Biochemist: A phenylalanine sits among the charged strand residues of this site on a THAP4-like heme-binding beta-barrel domain-containing protein from Lophotrochozoa.

The target, possibly one domain of that protein, is: MVASLSWLLGKWRSEDGFGHYPTLKDFKYIEELEFTHIGQPNIQFTFYAFNFETKKPMHREVGFIRMDPETKKVAFISAQNTGLVEVEEGELAAPQELHIQSHTVGRMTFGKEPGVKEIKRTFKMVGDELEQVISMATSATAMTEHLRIRYKKMP

The starting minibinder is: MTPEERVRQLLRQLDAAIARGDPEAGKALVKQIYQIRRQNGVSDELMSAVYDRYRRVFRIAEARKAQ

The predicted pose of the binder on its target:
Amino acid sequence: MVASLSWLLGKWRSEDGFGHYPTLKDFKYIEELEFTHIGQPNIQFTFYAFNFETKKPMHREVGFIRMDPETKKVAFISAQNTGLVEVEEGELAAPQELHIQSHTVGRMTFGKEPGVKEIKRTFKMVGDELEQVISMATSATAMTEHLRIRYKKMP
Amino acid sequence: MTPEERVRQLLRQLDAAIARGDPEAGKALVKQIYQIRRQNGVSDELMSAVYDRYRRVFRIAEARKAQ
């Protein structure tokens, strides 16, 4: 039942974006997450990043989260503006801690290399902030943490 | 020295860089920590603590740009 995921609902924003690992470039970006309930046993989400100074769009990801009421298994279904689509599955490890890992990954044929092979995410409340940790395996690297970011809830 | 011990050592140096207001040293230390994380297992709790410091380094750097 998606009620156990209600702590995700709302709009979240981080202005603590600070370049990508390993570069750690000195530029600021904003990332906003929105999770909405759509009147069915689904949460719809939109993740949106943009450069703080230029307002240029960066990463964007949209999709749905579902929960199997019998098993409590969670599915995270997303499409990214990089041409990656994926289904992650997992469970709540604690009341406000969701762990999901890729079940199926598809990529457009003209996407950038090295291609993502596996994705793993954690969504977790840390105090009053939402934390997302993303780990990835590629053809060049084993599964390792790629991104960690915390968001404050928007009014 | 284990990866965990090395990260803890770098975290202490990061706290010192923050205390003296040196965001360039702070950025370099954060980069080293994340390189260890990419190659080794490091606990989530420790990486969460590193992220707290990373935010402070970023804010120090932002404050210096505004002056």
């Amino acid at each position: 039942m998606v009620a156990s995921l209600s702590w995700l609902l709302g709009k979240w924003r981080s202005e603590d974006g600070f370049g990508h690992y390993p570069t750690l470039k000195d530029f600021k970006y904003i990332e906003e997450l929105e999770f909405t309930h759509i009147g069915q046993p689904n949460i719809q989400f939109t993740f949106y990043a943009f450069n703080f100074e230029t307002k240029k769009p960066m990463h964007r990801e949209v999709g749905f989260i579902r929960m199997d009421p019998e098993t409590k298994k969670v599915a995270f279904i997303s499409a990214q503006n990089t041409g990656l689509v994926e289904v992650e599955e997992g469970e709540l490890a604690a009341p406000q801690e969701l762990h999901i890992q890729s079940h199926t990954v598809g990529r457009m044929t003209f996407g950038k290399e090295p291609g993502v092979k596996e994705i793993k995410r954690t969504f977790k409340m840390v105090g009053d902030e939402l934390e997302q940790v993303i780990s990835m395996a590629t053809s060049a690297t084993a599964m390792t943490e790629h991104l960690r970011i915390r968001y404050k809830k928007m009014p | 020295m284990t990866p965990e011990e090395r990260v803890r050592q770098l975290l202490r140096q990061l706290d010192a860089a923050i205390a003296r207001g040196d965001p360039e040293a702070g950025k370099a230390l954060v980069k080293q920590i994340y390189q260890i994380r990419r190659q080794n297992g490091v606990s989530d709790e420790l990486m969460s603590a590193v992220y707290d410091r990373y935010r402070r380094v970023f804010r120090i750097a932002e404050a210096r740009k505004a002056q």

Structural biologist: The structures and binding effects are all model predictions, so experiments might show something different. Each round makes substitutions in the reference, the best binder so far, and they carry forward only if the variant ranks higher.

Biochemist: What comes of glutamate in place of Gln39 and leucine in place of Phe58?

Structural biologist: Predicted affinity is about unchanged. Position 39 has no steady target contact either way. On the binder's third helix, leucine keeps phenylalanine's contact with target Phe18 but loses target Lys28.

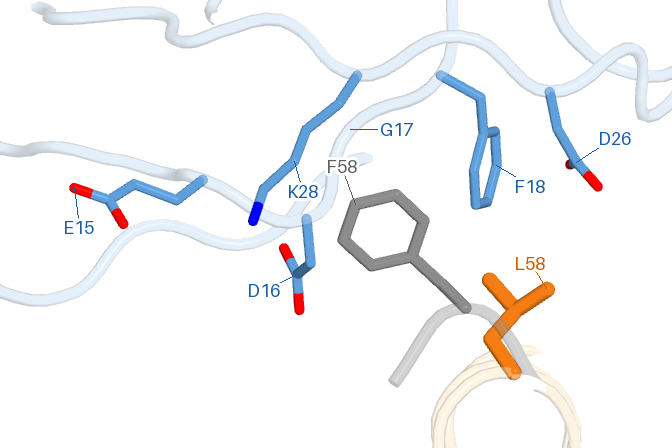
Leucine (orange) in place of Phe58 (gray), with target residues including Phe18 and Lys28 in blue. Throughout, dashed lines are the polar contacts of just the one model drawn; the description keeps to bonds found in a majority of the models.

Biochemist: And phenylalanine in place of Tyr34, with lysine in place of Arg55?

Structural biologist: That ranks lower, with no reliable placement on the target. In the reference, Tyr34 rests against target Tyr21, and Arg55 forms salt bridges with target Asp16 and Glu129. Lysine may span those acids less well, though either substitution could be responsible.

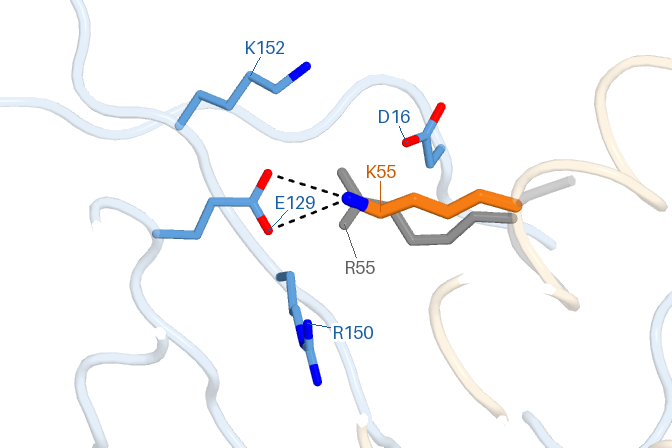
Lysine in place of Arg55, with target Asp16 and Glu129.

Biochemist: Glutamate in place of Arg38 and tyrosine in place of Lys65?

Structural biologist: The variant is less likely to bind, by the model, and its position is uncertain. Arg38 only grazes target Thr144 and Lys65 has no steady partner, so the contacts don't explain this.

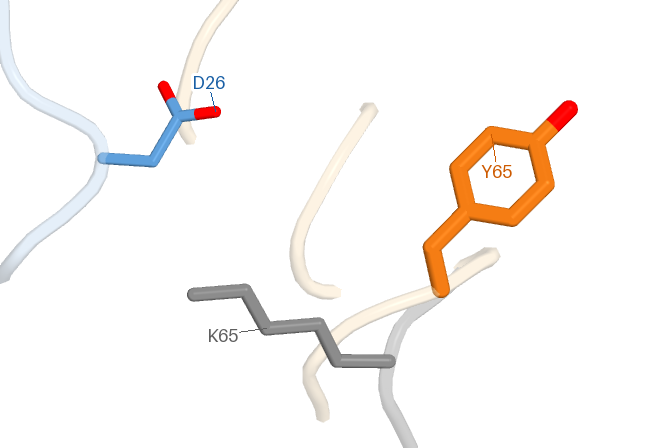
Tyrosine in place of Lys65, overlaid on the reference pose, with target Asp26.

Biochemist: What about tryptophan in place of Asp52, tyrosine in place of Phe58 and asparagine in place of Arg59?

Structural biologist: Predicted affinity is lower, and no dependable pose emerges. Asp52 pairs with target Arg150 and Arg59 with target Asp16. Neutral replacements cannot keep those salt bridges, which may contribute.

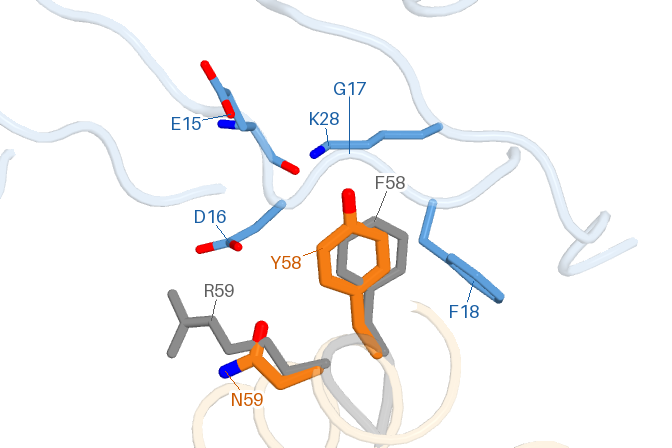
Tyrosine and asparagine in place of Phe58 and Arg59, overlaid on the reference pose, with target Asp16 and Phe18.

Biochemist: Lysine in place of Arg38, serine in place of Asp44 and leucine in place of Phe58?

Structural biologist: This is expected to be a weaker binder, with no clear pose. The leucine is tolerated in the first round, so suspicion falls on the others, perhaps on losing Asp44's salt bridge to target Arg148.

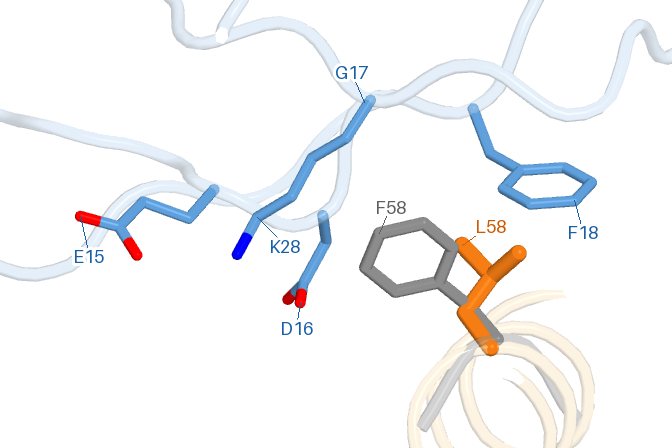
Leucine in place of Phe58, overlaid on the reference pose, with target Phe18 and Lys28.

Biochemist: Tyrosine in place of Arg37, alanine in place of Asp44 and methionine in place of Arg55?

Structural biologist: It ranks lower and cannot be placed reliably. The original residues form salt bridges with target Glu145, Arg148, Asp16 and Glu129, so removing their charges is a plausible cause.

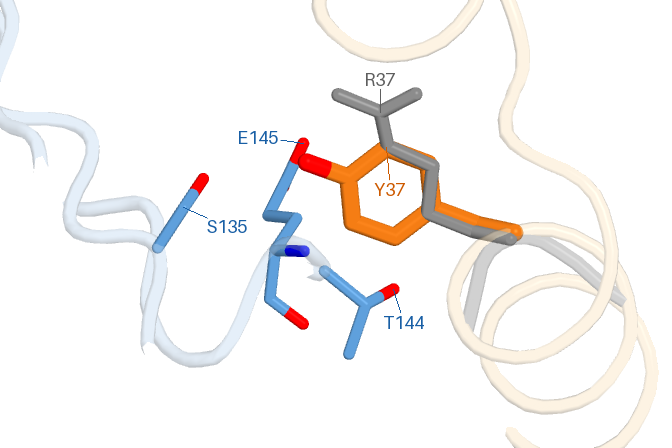
Tyrosine in place of Arg37, overlaid on the reference pose, with target Thr144 and Glu145.

Biochemist: Proline in place of Asp52 and leucine in place of Arg59?

Structural biologist: Binding is less likely, by the model, and the pose is unresolved. Neither replacement can form the salt bridges to target Arg150 and Asp16, and proline may distort the third helix.

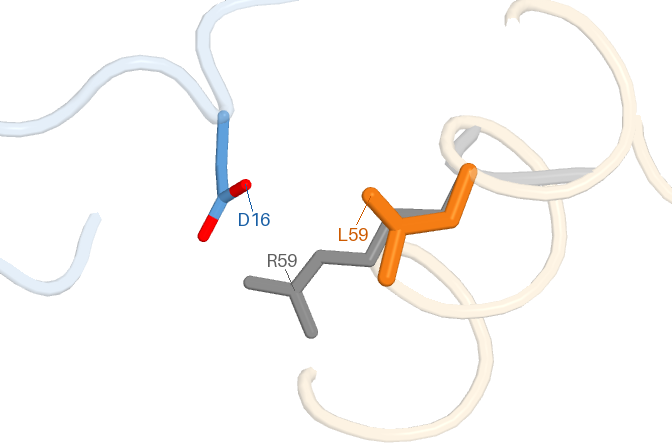
Leucine in place of Arg59, overlaid on the reference pose, with target Asp16.

Biochemist: Tryptophan in place of Arg38 and lysine in place of Arg59?

Structural biologist: Predicted affinity is higher, and this becomes the reference. Where arginine merely brushes target Thr144, the broad ring reaches from the second helix to lie against target Pro22, Thr141 and Thr144. That packing probably outweighs the losses, including position 59's salt bridge to target Asp16, though neither substitution is tested alone.

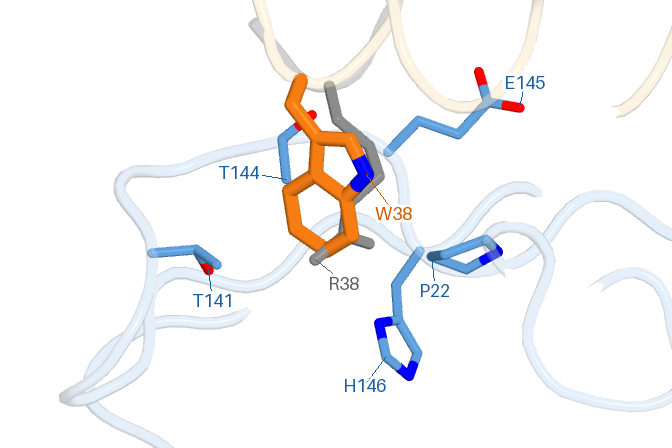
Tryptophan in place of Arg38, with target Pro22, Thr141 and Thr144.

Biochemist: How about arginine in place of Lys31?

Structural biologist: It ranks about the same, so lysine stays. Lys31 has no steady contact in this reference, and arginine only skims target Leu24.

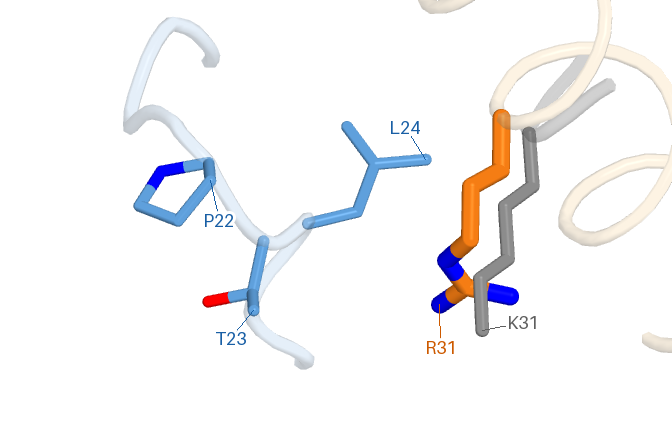
Arginine in place of Lys31, with target Pro22, Thr23 and Leu24.

Biochemist: Glutamine in place of Arg37, proline in place of Gly41 and glycine in place of Met47?

Structural biologist: This is expected to be a far stronger binder, and all three carry forward. Position 37 gives up its salt bridge to target Glu145, and Pro41, in a loop, just grazes target Met143 and Thr144. However, backbone hydrogen bonds appear from Gly47 to target Arg148 and from binder Trp38 to target Thr144. Smaller side chains may let the helices sit closer to the target strand, but no single substitution can take the credit.

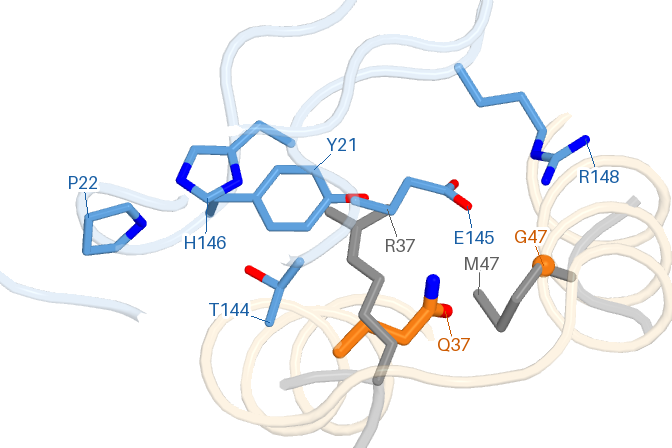
Glutamine and glycine in place of Arg37 and Met47, with target Thr144, Glu145 and Arg148.

Biochemist: Phenylalanine in place of Tyr34, tryptophan in place of Gln35 and histidine in place of Gln37?

Structural biologist: That ranks far lower. The ring at 34 shifts from target His20 to Phe18, Trp35 finds no steady partner, and His37 touches as lightly as glutamine. These modest changes don't explain so large a drop.

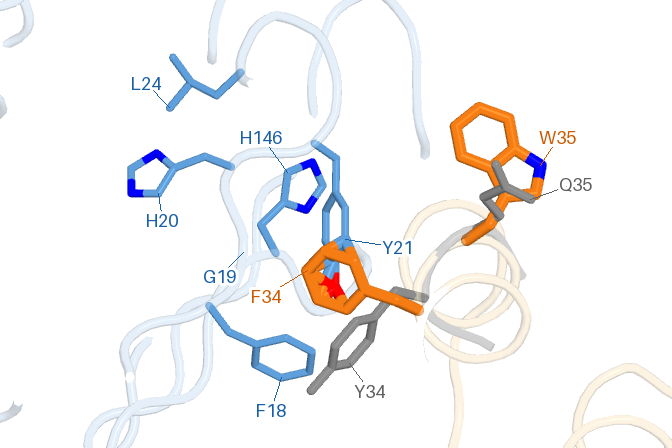
Phenylalanine and tryptophan in place of Tyr34 and Gln35, with target Phe18, His20 and Leu24.

Biochemist: What does alanine in place of Ser48 do?

Structural biologist: The design is far less likely to bind, by the model, and has no trustworthy pose. Serine hydrogen-bonds to target Arg150, and alanine lacks only its hydroxyl, suggesting that this bond matters greatly.

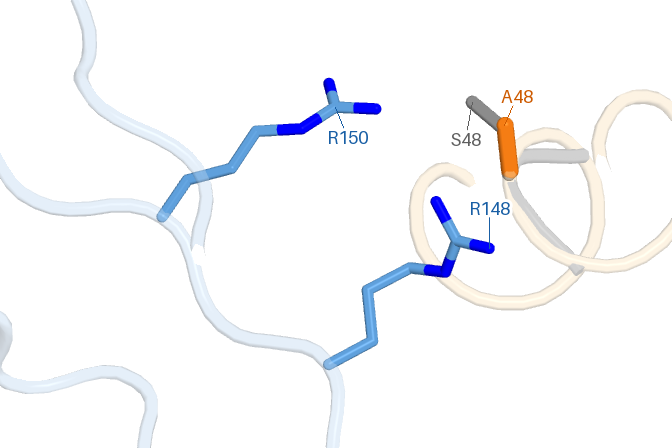
Alanine in place of Ser48, overlaid on the reference pose, with target Arg148 and Arg150.

Biochemist: Histidine in place of Lys31 and isoleucine in place of Tyr34?

Structural biologist: Predicted affinity is lower. In the current reference, Lys31 lies against target Leu24 and pairs with target Asp26, which histidine scarcely reaches. Isoleucine still meets target His20. The lost salt bridge or the lost tyrosine ring could be responsible.

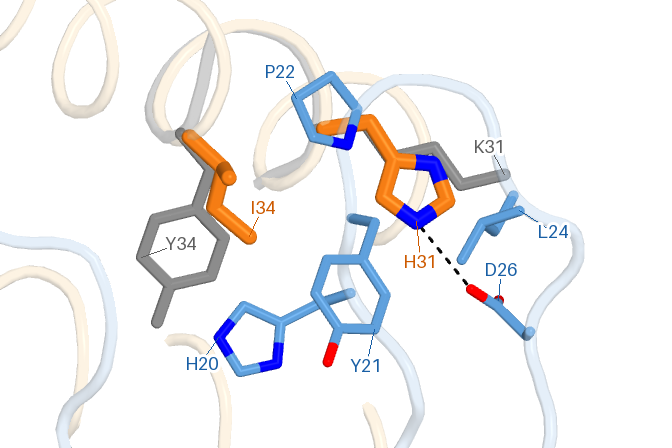
Histidine and isoleucine in place of Lys31 and Tyr34, with target His20, Leu24 and Asp26.

Biochemist: And aspartate in place of Ser48?

Structural biologist: It ranks lower. Aspartate forms a salt bridge with target Arg150, but sits near the like-charged target Glu131, and binder Asp52 loses its own bridge to that arginine. A neutral hydroxyl seems to suit these mixed charges better.

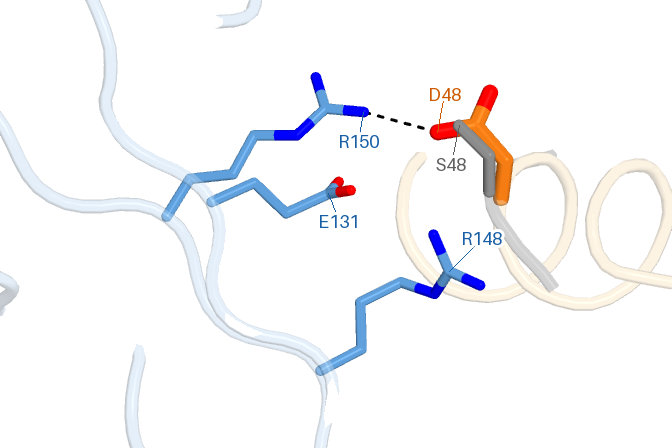
Aspartate in place of Ser48, with target Glu131 and Arg150.

Biochemist: Proline in place of both Tyr54 and Phe58?

Structural biologist: A far weaker binder is expected, with no settled pose. Both rings press against target Phe18, and Tyr54 hydrogen-bonds to the target backbone at Asp16 and Phe18. Prolines remove those side chains and probably disrupt the helix.

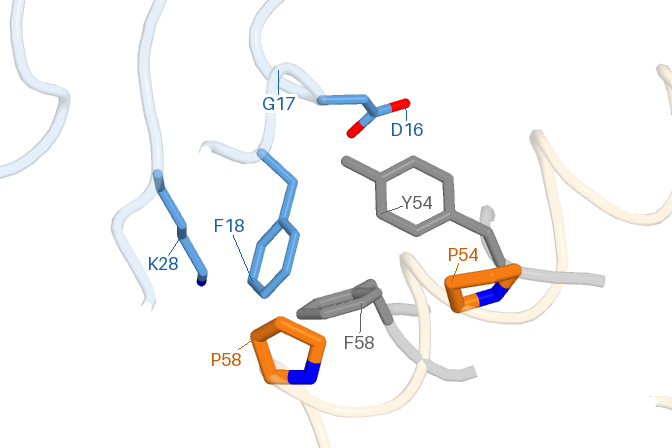
Prolines in place of Tyr54 and Phe58, with target Asp16 and Phe18.

Biochemist: Arginine in place of Lys31 and glutamate in place of Phe58?

Structural biologist: Predicted affinity is far lower, and the placement is uncertain. Arginine at 31 makes little difference on an earlier reference, so the likelier cause is a charge replacing the hydrophobic contact with target Phe18.

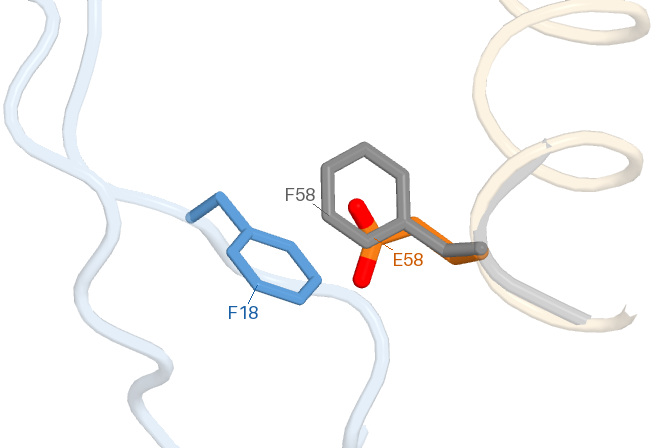
Glutamate in place of Phe58, overlaid on the reference pose, with target Phe18.

Biochemist: What about glycine in place of Asp44?

Structural biologist: That ranks lower. The backbone hydrogen bond to target Arg148 survives, but the salt bridges to target Lys124 and Arg148 go, which suggests the carboxylate itself is useful.

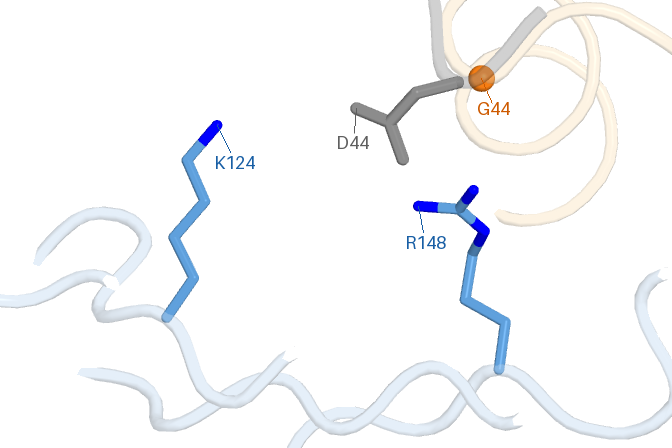
Glycine in place of Asp44, with target Lys124 and Arg148.

Biochemist: Leucine in place of Gln37, valine in place of Asp52 and tyrosine in place of Arg55?

Structural biologist: By the model, this is far less likely to bind, and no reliable pose appears. Gln37 contributes little contact, so I suspect the missing salt bridges from Asp52 to target Arg150 and from Arg55 to target Asp16 and Glu129.

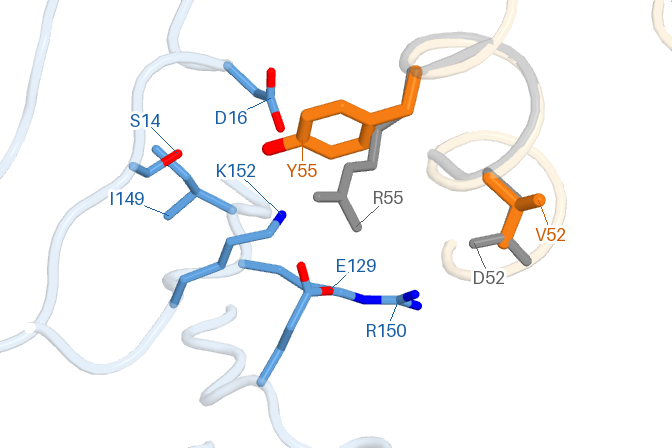
Valine and tyrosine in place of Asp52 and Arg55, overlaid on the reference pose, with target Asp16, Glu129 and Arg150.

Biochemist: And arginine in place of Tyr54?

Structural biologist: It ranks higher and becomes the reference. Arginine still lies against target Phe18 and hydrogen-bonds to the backbone of target Asp16, though the bond to Phe18's backbone goes. Binder Tyr34 now also meets target Phe18. That added packing, or positive charge near the target's aspartate, may explain the gain.

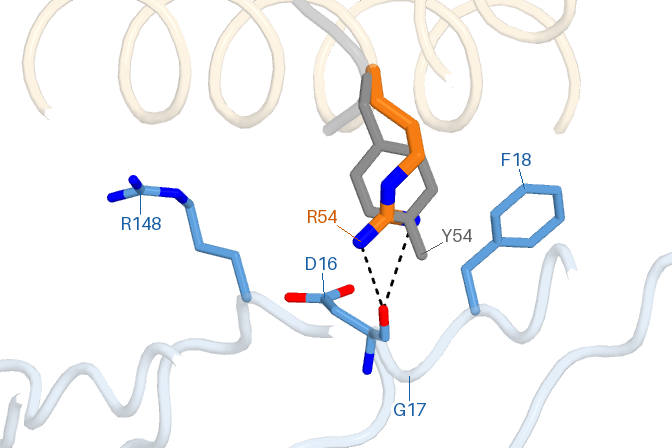
Arginine in place of Tyr54, with target Asp16 and Phe18.

Biochemist: Which design is best overall?

Structural biologist: That one, which ranks far higher than the start and carries Gln37, Trp38, Pro41, Gly47, Arg54 and Lys59: MTPEERVRQLLRQLDAAIARGDPEAGKALVKQIYQIQWQNPVSDELGSAVYDRRRRVFKIAEARKAQ

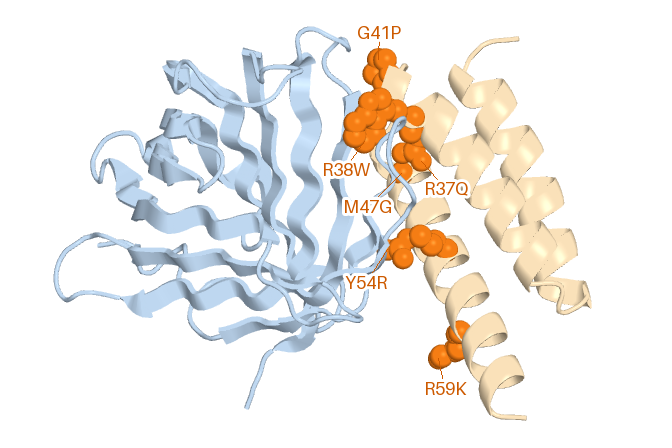
The final complex, with the target pale blue, the binder pale orange and side chains that differ from the start as orange spheres.

Biochemist: So what does this target want from a binder?

Structural biologist: On the second helix, the predictions favor tryptophan at 38, finally nestled against target His20, Tyr21, Pro22 and His146, with tyrosine at 34 and a positive charge at 31 facing target Asp26. Binder Gln37, Pro41 and Gly47 are favored as a set.

On the third helix, they favor acids at 44 and 52 and serine at 48, facing target Lys124, Arg148 and Arg150, plus arginine at 55 for target Asp16 and Glu129. Binder Tyr51 lies along target Arg148 to Arg150 but is never varied. Target Phe18 suits arginine at 54 and a hydrophobic residue at 58. The predictions argue against alanine or aspartate at 48, glutamate at 58, prolines at 52, 54 or 58, and stripping the charges from 44, 52 and 55.